# A nanobody against the helical face of ribosomal protein bS16

The surface covered here is formed by helices and adjoining loops toward the C-terminus of bS16, a small ribosomal subunit protein from Gammaproteobacteria. It mixes lysines and asparagines with aliphatic and aromatic side chains.

Target sequence: MLNIKLSKIGRKNKISYRIVVASSKSSKNSKFIEKIGFFNPFDKKNQFNININRFIYWKKCGSKISNRVKFIINKFHYLK

Starting nanobody (VHH): QVQLQESGGGLVQAGGSLRLSCAASGSSFRTYDFGWYRQAPGKQRELVAVIIGERDADADSVKGRFTISRDNAKNTVYLQMDSLRPEDTAVYYCNAFYLFDDDEDYWGQGTQVTVSS

A model of the two together, with the target as the first chain:
């Protein structure tokens, strides 16, 4: 089963995230099929991006979207 | 439930421009996300542009030439197609969907775009 999820990177006080497609069977956080975006909560000028075309592709392949990814997309694409 | 009807297709010369319209009827236009797909004979239907909330993107196959937009006041979605090429010849379909739900997508009947050399 495929998941679209956040993959943590960076230091304890400056945490950043990759938005990745990964198998649910993978036990390693660094193992993923494709990076499709990022969420950098501490970079107010470039806080979030997602490759929309790759996101739609993997969603149509049946990927489960994590609640954290849903929240971030909702915040940045739908809410003001 | 939403019903979609495309218009604006036709014959255009290469290098030209065309704007497709997708009129939506029914309830809750503002709750949907939208995409434009195309299907040429013998090929699979492919995404060419999508708008998710306030953010839009085109596919690599049309890289910088197509722009999707929406007008919530008119319940209409547009596809602006510029620098048209013969390989853009296809039936173009409007698609309405909910990004986070597995519910059934809604599709229009399609409009033919033919680009002559």

All structures and binding outcomes below come from computation, not experiment. Residues are numbered sequentially along each chain, without an antibody numbering scheme. Each variant makes two replacements in the nanobody and is compared with the current lead, which changes only after a predicted gain. The starting design is the first lead, and the model cannot place it reliably on the target.

## The binder's CDR loops

D56V in CDR2 and D101E in CDR3 leave predicted binding about level. V56 finds no lasting partner, while E101 forms a backbone hydrogen bond to target K59, which does not call for a longer side chain. Neither replacement is kept.

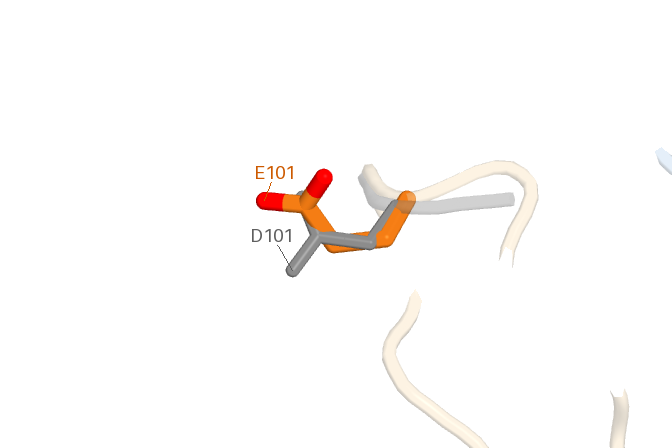
Close-up of D101E, with no target residue near enough to draw; close-ups show the old side chain in gray, the new one in orange and target residues in blue. In every panel, a dashed line is a polar contact in that particular model; some don't hold up in repeat predictions, and the text doesn't count them.

I52F in CDR2 and F100Y in CDR3 bring a predicted loss. One adds an aromatic ring and the other a hydroxyl, but placement remains uncertain, so no contact explains the drop.

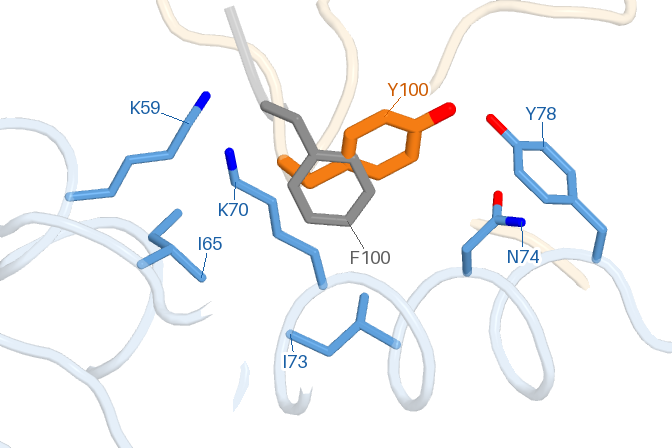
F100Y with target K59, I65, K70, I73, N74 and Y78.

With D56Y and F100V, the variant scores about the same as the current lead. Adding a ring to CDR2 and removing one from CDR3 leaves the docking unresolved, and the pair is set aside.

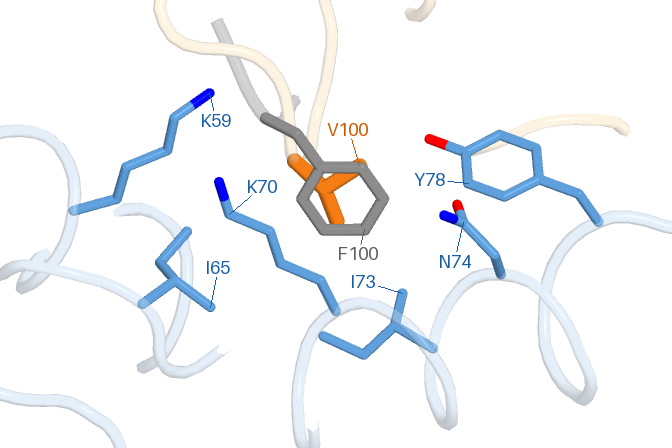
F100V with target K59, I65, K70, I73, N74 and Y78.

G53N and L99N underperform in silico. Asparagine takes the place of a flexible CDR2 glycine and a hydrophobic CDR3 leucine, but without a dependable pose the cause stays open.

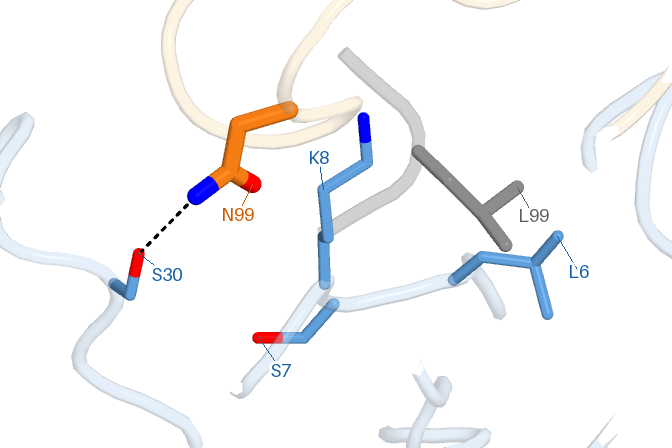
L99N with target L6, S7, K8 and S30, the old binder laid onto the new pose.

After D33Y in CDR1 and L99Y in CDR3, predicted binding is weaker. Tyrosine can both pack and hydrogen-bond, yet the model settles on no arrangement that would show what these rings do. The starting design remains the lead.

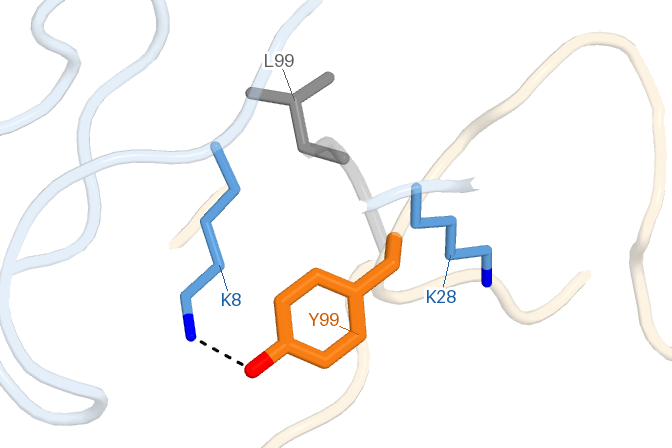
L99Y with target K8 and K28, the old binder laid onto the new pose.

## CDR2 and CDR3 along the target's helices

A57S and D58Y, neighbors in CDR2, give a predicted gain and become part of the current lead. The nanobody now has a defined position, with S57 grazing target I52 and N53, and Y58 brushing target N53. Such light contacts hardly explain the gain, and neither replacement can take the credit alone.

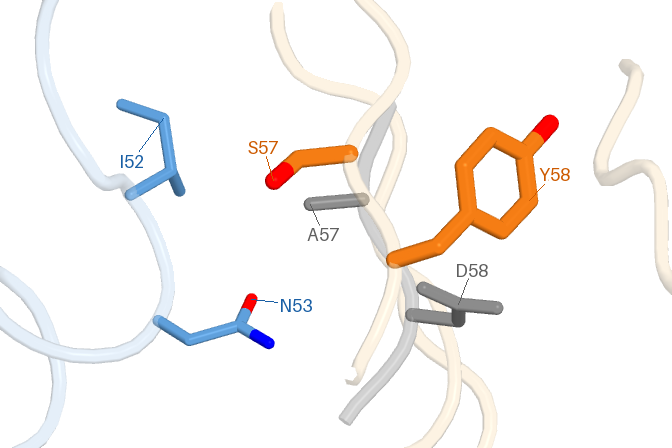
A57S and D58Y with target I52 and N53.

G53Y with F100Y produces a large predicted loss. In the lead, binder G53 lies just within reach of target H77 and Y78, while F100 rests against target F55, K70 and I73. The variant has no reliable placement. A ring may crowd the space by the glycine, or the new hydroxyl at 100 may suit its largely nonpolar surroundings poorly.

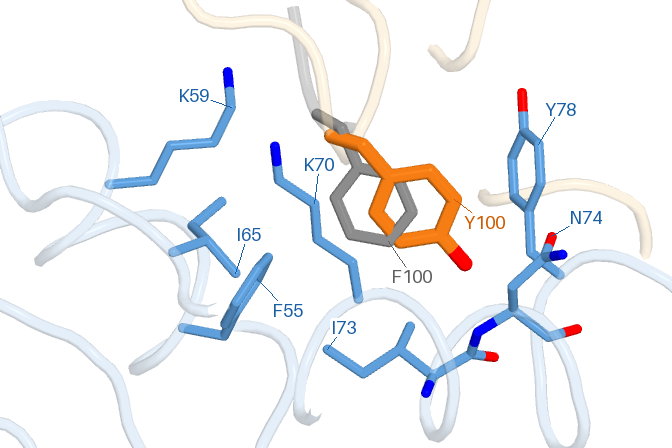
F100Y with target F55, K59, I65, K70, I73, N74 and Y78.

R55K in CDR2 and F100L in CDR3 score far above the current lead, and both are carried forward. Binder K55 lies against target H77, as the arginine did, and adds a hydrogen bond to its backbone. L100 retains the phenylalanine's partners, extends to target N74 and Y78, and forms a backbone hydrogen bond to target K70. Leucine may fit this patch better than a rigid ring, though its effect is not isolated.

The wider interface shifts too. Framework Y37 and N95 reach target K60, and binder L99 meets target I52. Binder V50 and I52 leave that same isoleucine, and binder E54 loses its backbone bond with target H77.

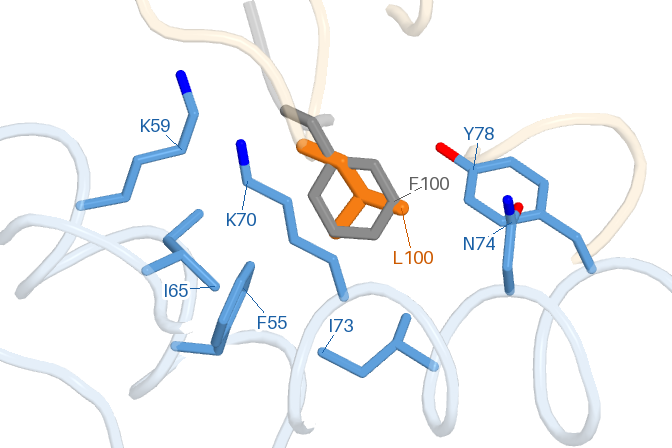
F100L with target F55, K59, I65, K70, I73, N74 and Y78.

## Around target I56, K60 and Y78

D33L and D105Y make predicted binding much weaker. In the lead, CDR1's D33 hydrogen-bonds to target Y78, and CDR3's D105 forms a salt bridge with target K60. Leucine cannot supply that hydrogen bond, tyrosine lacks the charge, and the pose becomes uncertain. At least one of these aspartates probably matters.

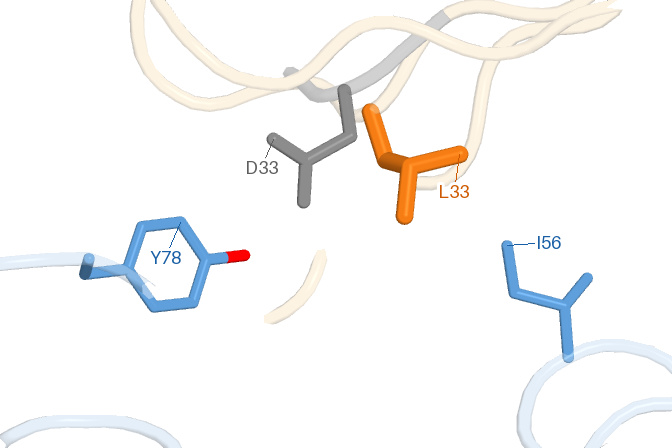
D33L with target I56 and Y78, the variant laid onto the earlier design's pose.

The variant carrying S57F and F97G is much less likely to bind, by the model. Binder F57 trades serine's hydrogen bond to target N53 for packing against target I52 and H77. In CDR3, G97 has no side chain to cover target I56 as the phenylalanine did.

Binder V50 also leaves target I56, and binder K55 and Y58 lose hydrogen bonds, although L99 gains a backbone bond to target K59. Uncovering the hydrophobic I56 is a plausible part of the cost.

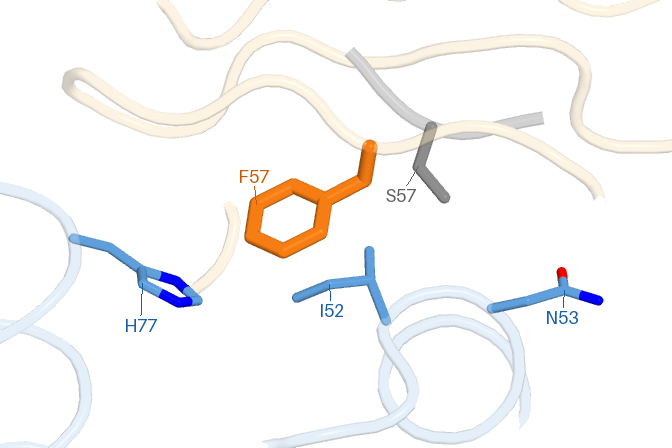
S57F with target I52, N53 and H77.

## From target K59 to the C-terminal tail

L100I and D102Y, both in CDR3, score below the current lead. I100 still touches target F55, K70 and I73, but gives up N74, Y78 and the backbone bond to K70. Isoleucine branches closer to the main chain than leucine, which may limit its reach.

Y102 makes a backbone hydrogen bond to target K59, where the aspartate had no stable contact, and binder K55 gains a bond to the backbone of target F76. However, binder D101 loses its own bond to target K59, and Y37 leaves target K60.

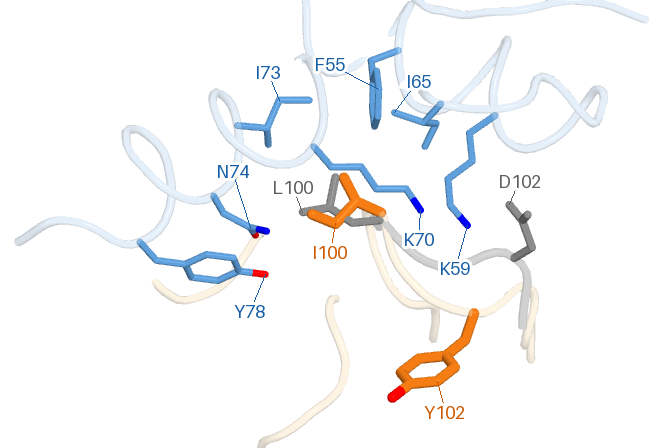
L100I and D102Y with target F55, K59, I65, K70, I73, N74 and Y78.

K55R and Y98R outperform the current lead in silico and are adopted. The restored binder R55 lies against target H77 without lysine's hydrogen bond, and R98 in CDR3 keeps tyrosine's backbone bond to target K59. Binder L99 loses contact with target I52 and Y78, and L100 with target F55.

These contacts do not account for the gain. Still, lysine at binder position 55 appears dispensable, which points indirectly to F100L in the earlier pairing.

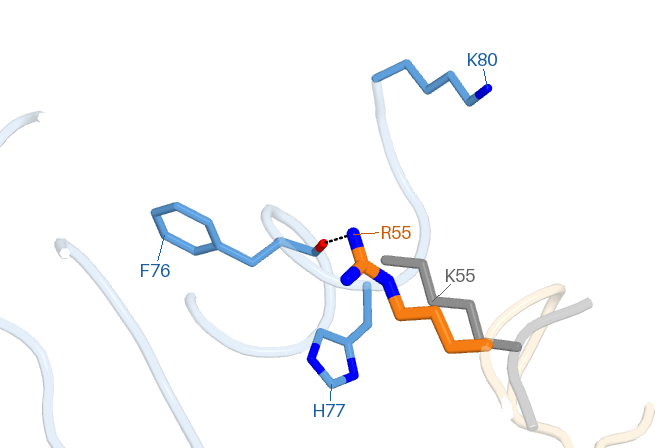
K55R with target F76, H77 and K80.

With E54R and D102Y, predicted binding is stronger, and both join the lead. Neither original acid held a consistent contact. R54 in CDR2 now hydrogen-bonds to the backbones of target F76 and L79, and its main chain bonds with that of target H77. Arginine plausibly suits this spot because the end of a helix exposes carbonyl oxygens.

Y102 hydrogen-bonds to the backbone of target I65. Binder Y37 takes over from N95 in bonding to target K60, and L99 gains a backbone bond to target K59. D102Y has now appeared in both a loss and a gain, so its own contribution is unclear.

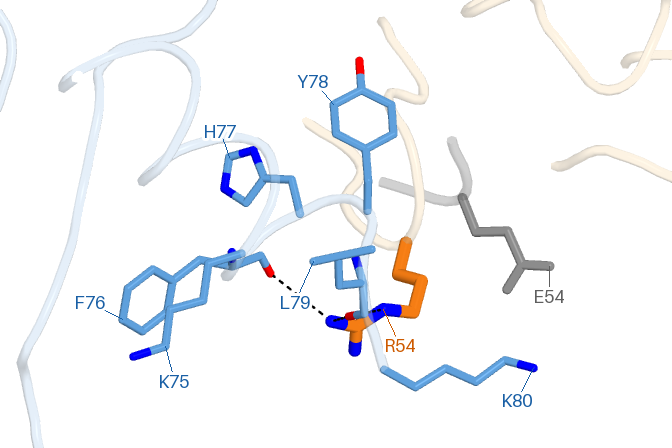
E54R with target K75, F76, H77, Y78, L79 and K80.

I52P paired with L100I scores far below the current lead. Binder I52 spans target I52 and H77, whereas proline touches only H77. I100 holds target K70 and I73 but again misses N74, consistent with leucine fitting better.

Binder R54 loses its bonds to target H77 and L79, and R55 leaves H77, perhaps because proline reshapes CDR2. New contacts from binder V50 to target I52, and from L99 to target H77 and Y78, apparently do not compensate.

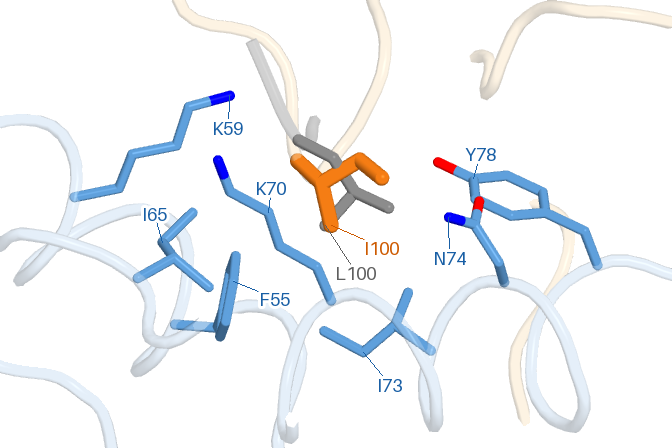
L100I with target F55, K59, I65, K70, I73, N74 and Y78.

## CDR3 and CDR1 over target F55, I56 and K59

L99P and D105S lead to a large predicted loss. In the lead, L99 nestles against target F55 and I56 and makes a backbone hydrogen bond to target K59, while D105 only skims target K60. The variant cannot be docked with confidence. Proline is the likelier cause, since it restricts the loop and has no backbone NH, but the lost charge may contribute.

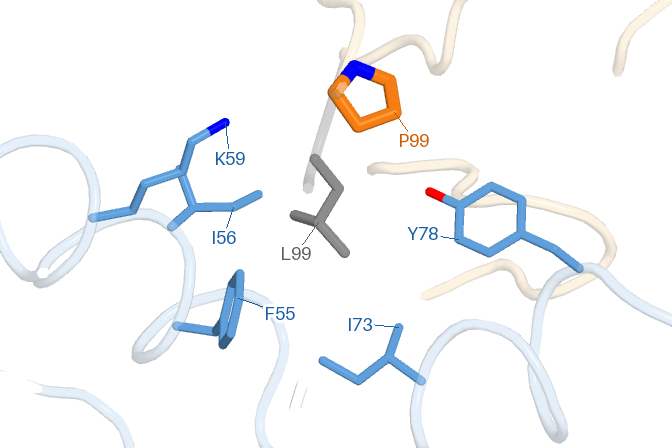
L99P with target F55, I56, K59, I73 and Y78, the variant laid onto the earlier design's pose.

D101E and Y102M cause no clear change in predicted binding, so the lead stays. E101 preserves the backbone bond to target K59, as expected when the main chain does the work. M102 swaps tyrosine's bond to target I65 for packing against target K59. Both positions appear to allow some variety.

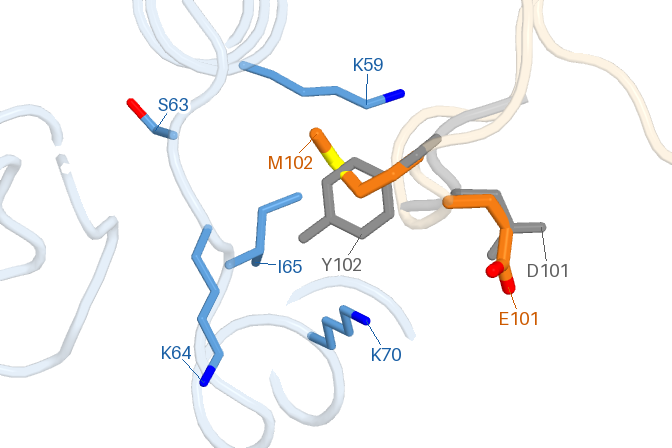
D101E and Y102M with target K59, S63, K64, I65 and K70.

D33S together with F97L underperforms by a wide margin in silico. In the lead, D33 both hydrogen-bonds to target Y78 and presses against it, while F97 covers target I56. With smaller side chains at both positions, the model loses its settled pose. Serine may reach the tyrosine less well, or leucine may cover too little of the isoleucine.

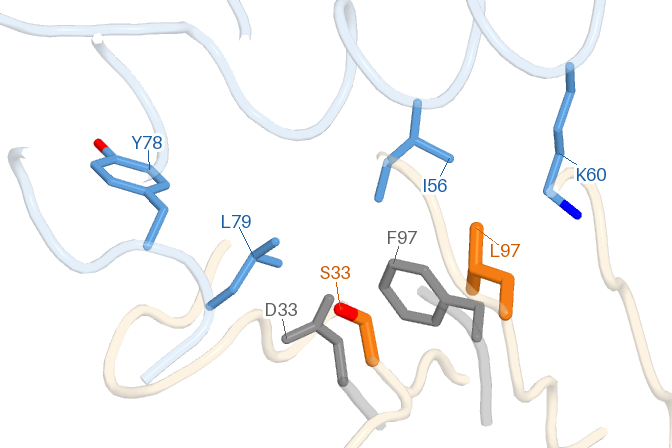
D33S and F97L with target I56, K60, Y78 and L79.

After F97W and L99F, predicted binding is far weaker. W97 keeps target I56 and also touches K59, while F99 moves from target F55 and I56 to N74 and Y78. The backbone bonds from binder positions 98, 99 and 101 to target K59 disappear, as does the bond from Y102 to target I65.

New contacts form between binder I52 and target I56, N95 and target K60, and Y102 and target F55. Even so, the larger rings seem to push CDR3 out of its favored alignment.

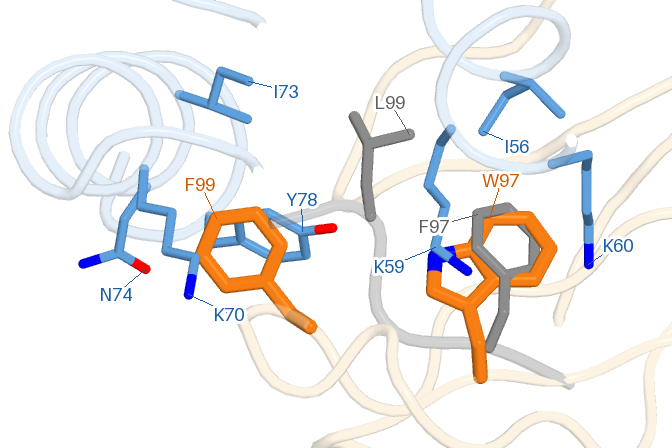
F97W and L99F with target I56, K59, K60, K70, I73, N74 and Y78, the old binder laid onto the new pose.

## What the target wants from a binder

The best design overall carries E54R, A57S, D58Y, Y98R, F100L and D102Y. It scores far above the start, and its interface is predicted with confidence.

Final nanobody: QVQLQESGGGLVQAGGSLRLSCAASGSSFRTYDFGWYRQAPGKQRELVAVIIGRRDSYADSVKGRFTISRDNAKNTVYLQMDSLRPEDTAVYYCNAFRLLDYDEDYWGQGTQVTVSS

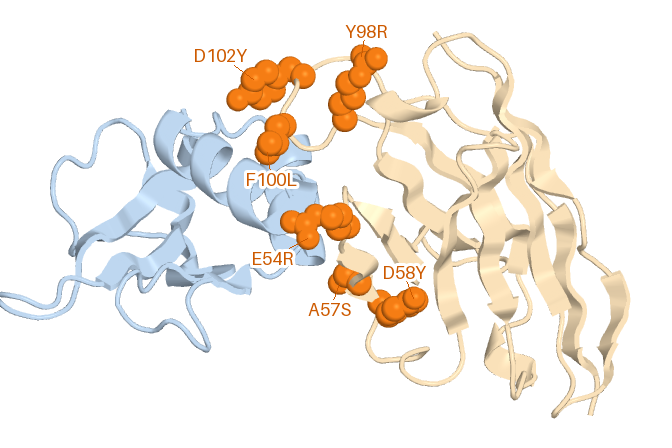
The final complex, with the target in pale blue, the binder in pale orange and side chains that differ from the start as orange spheres.

The predictions favor a closely fitted hydrophobic CDR3: phenylalanine at 97 on target I56, leucine at 99 on target F55 and I56, and leucine at 100 on target K70, I73 and N74. The main chain at binder positions 98, 99 and 101 hydrogen-bonds to target K59. Position 101 appears to accept either acid, and 102 either tyrosine or methionine.

In CDR2, they favor isoleucine at 52 against target I52 and H77, arginine at 54 for the backbone around the last helix's end, and a long basic side chain at 55 on target H77, with S57 and Y58 retained. Binder D33 supplies a hydrogen bond to target Y78. In the framework, Y37 bonds to target K60 and L47 rests on target N53.

The predictions argue against proline at binder positions 52 or 99, isoleucine or tyrosine at 100, shrinking or enlarging F97, and replacing G53, D33, L99 or D105. Because every replacement is tested with a partner, these preferences are inferences from pairs.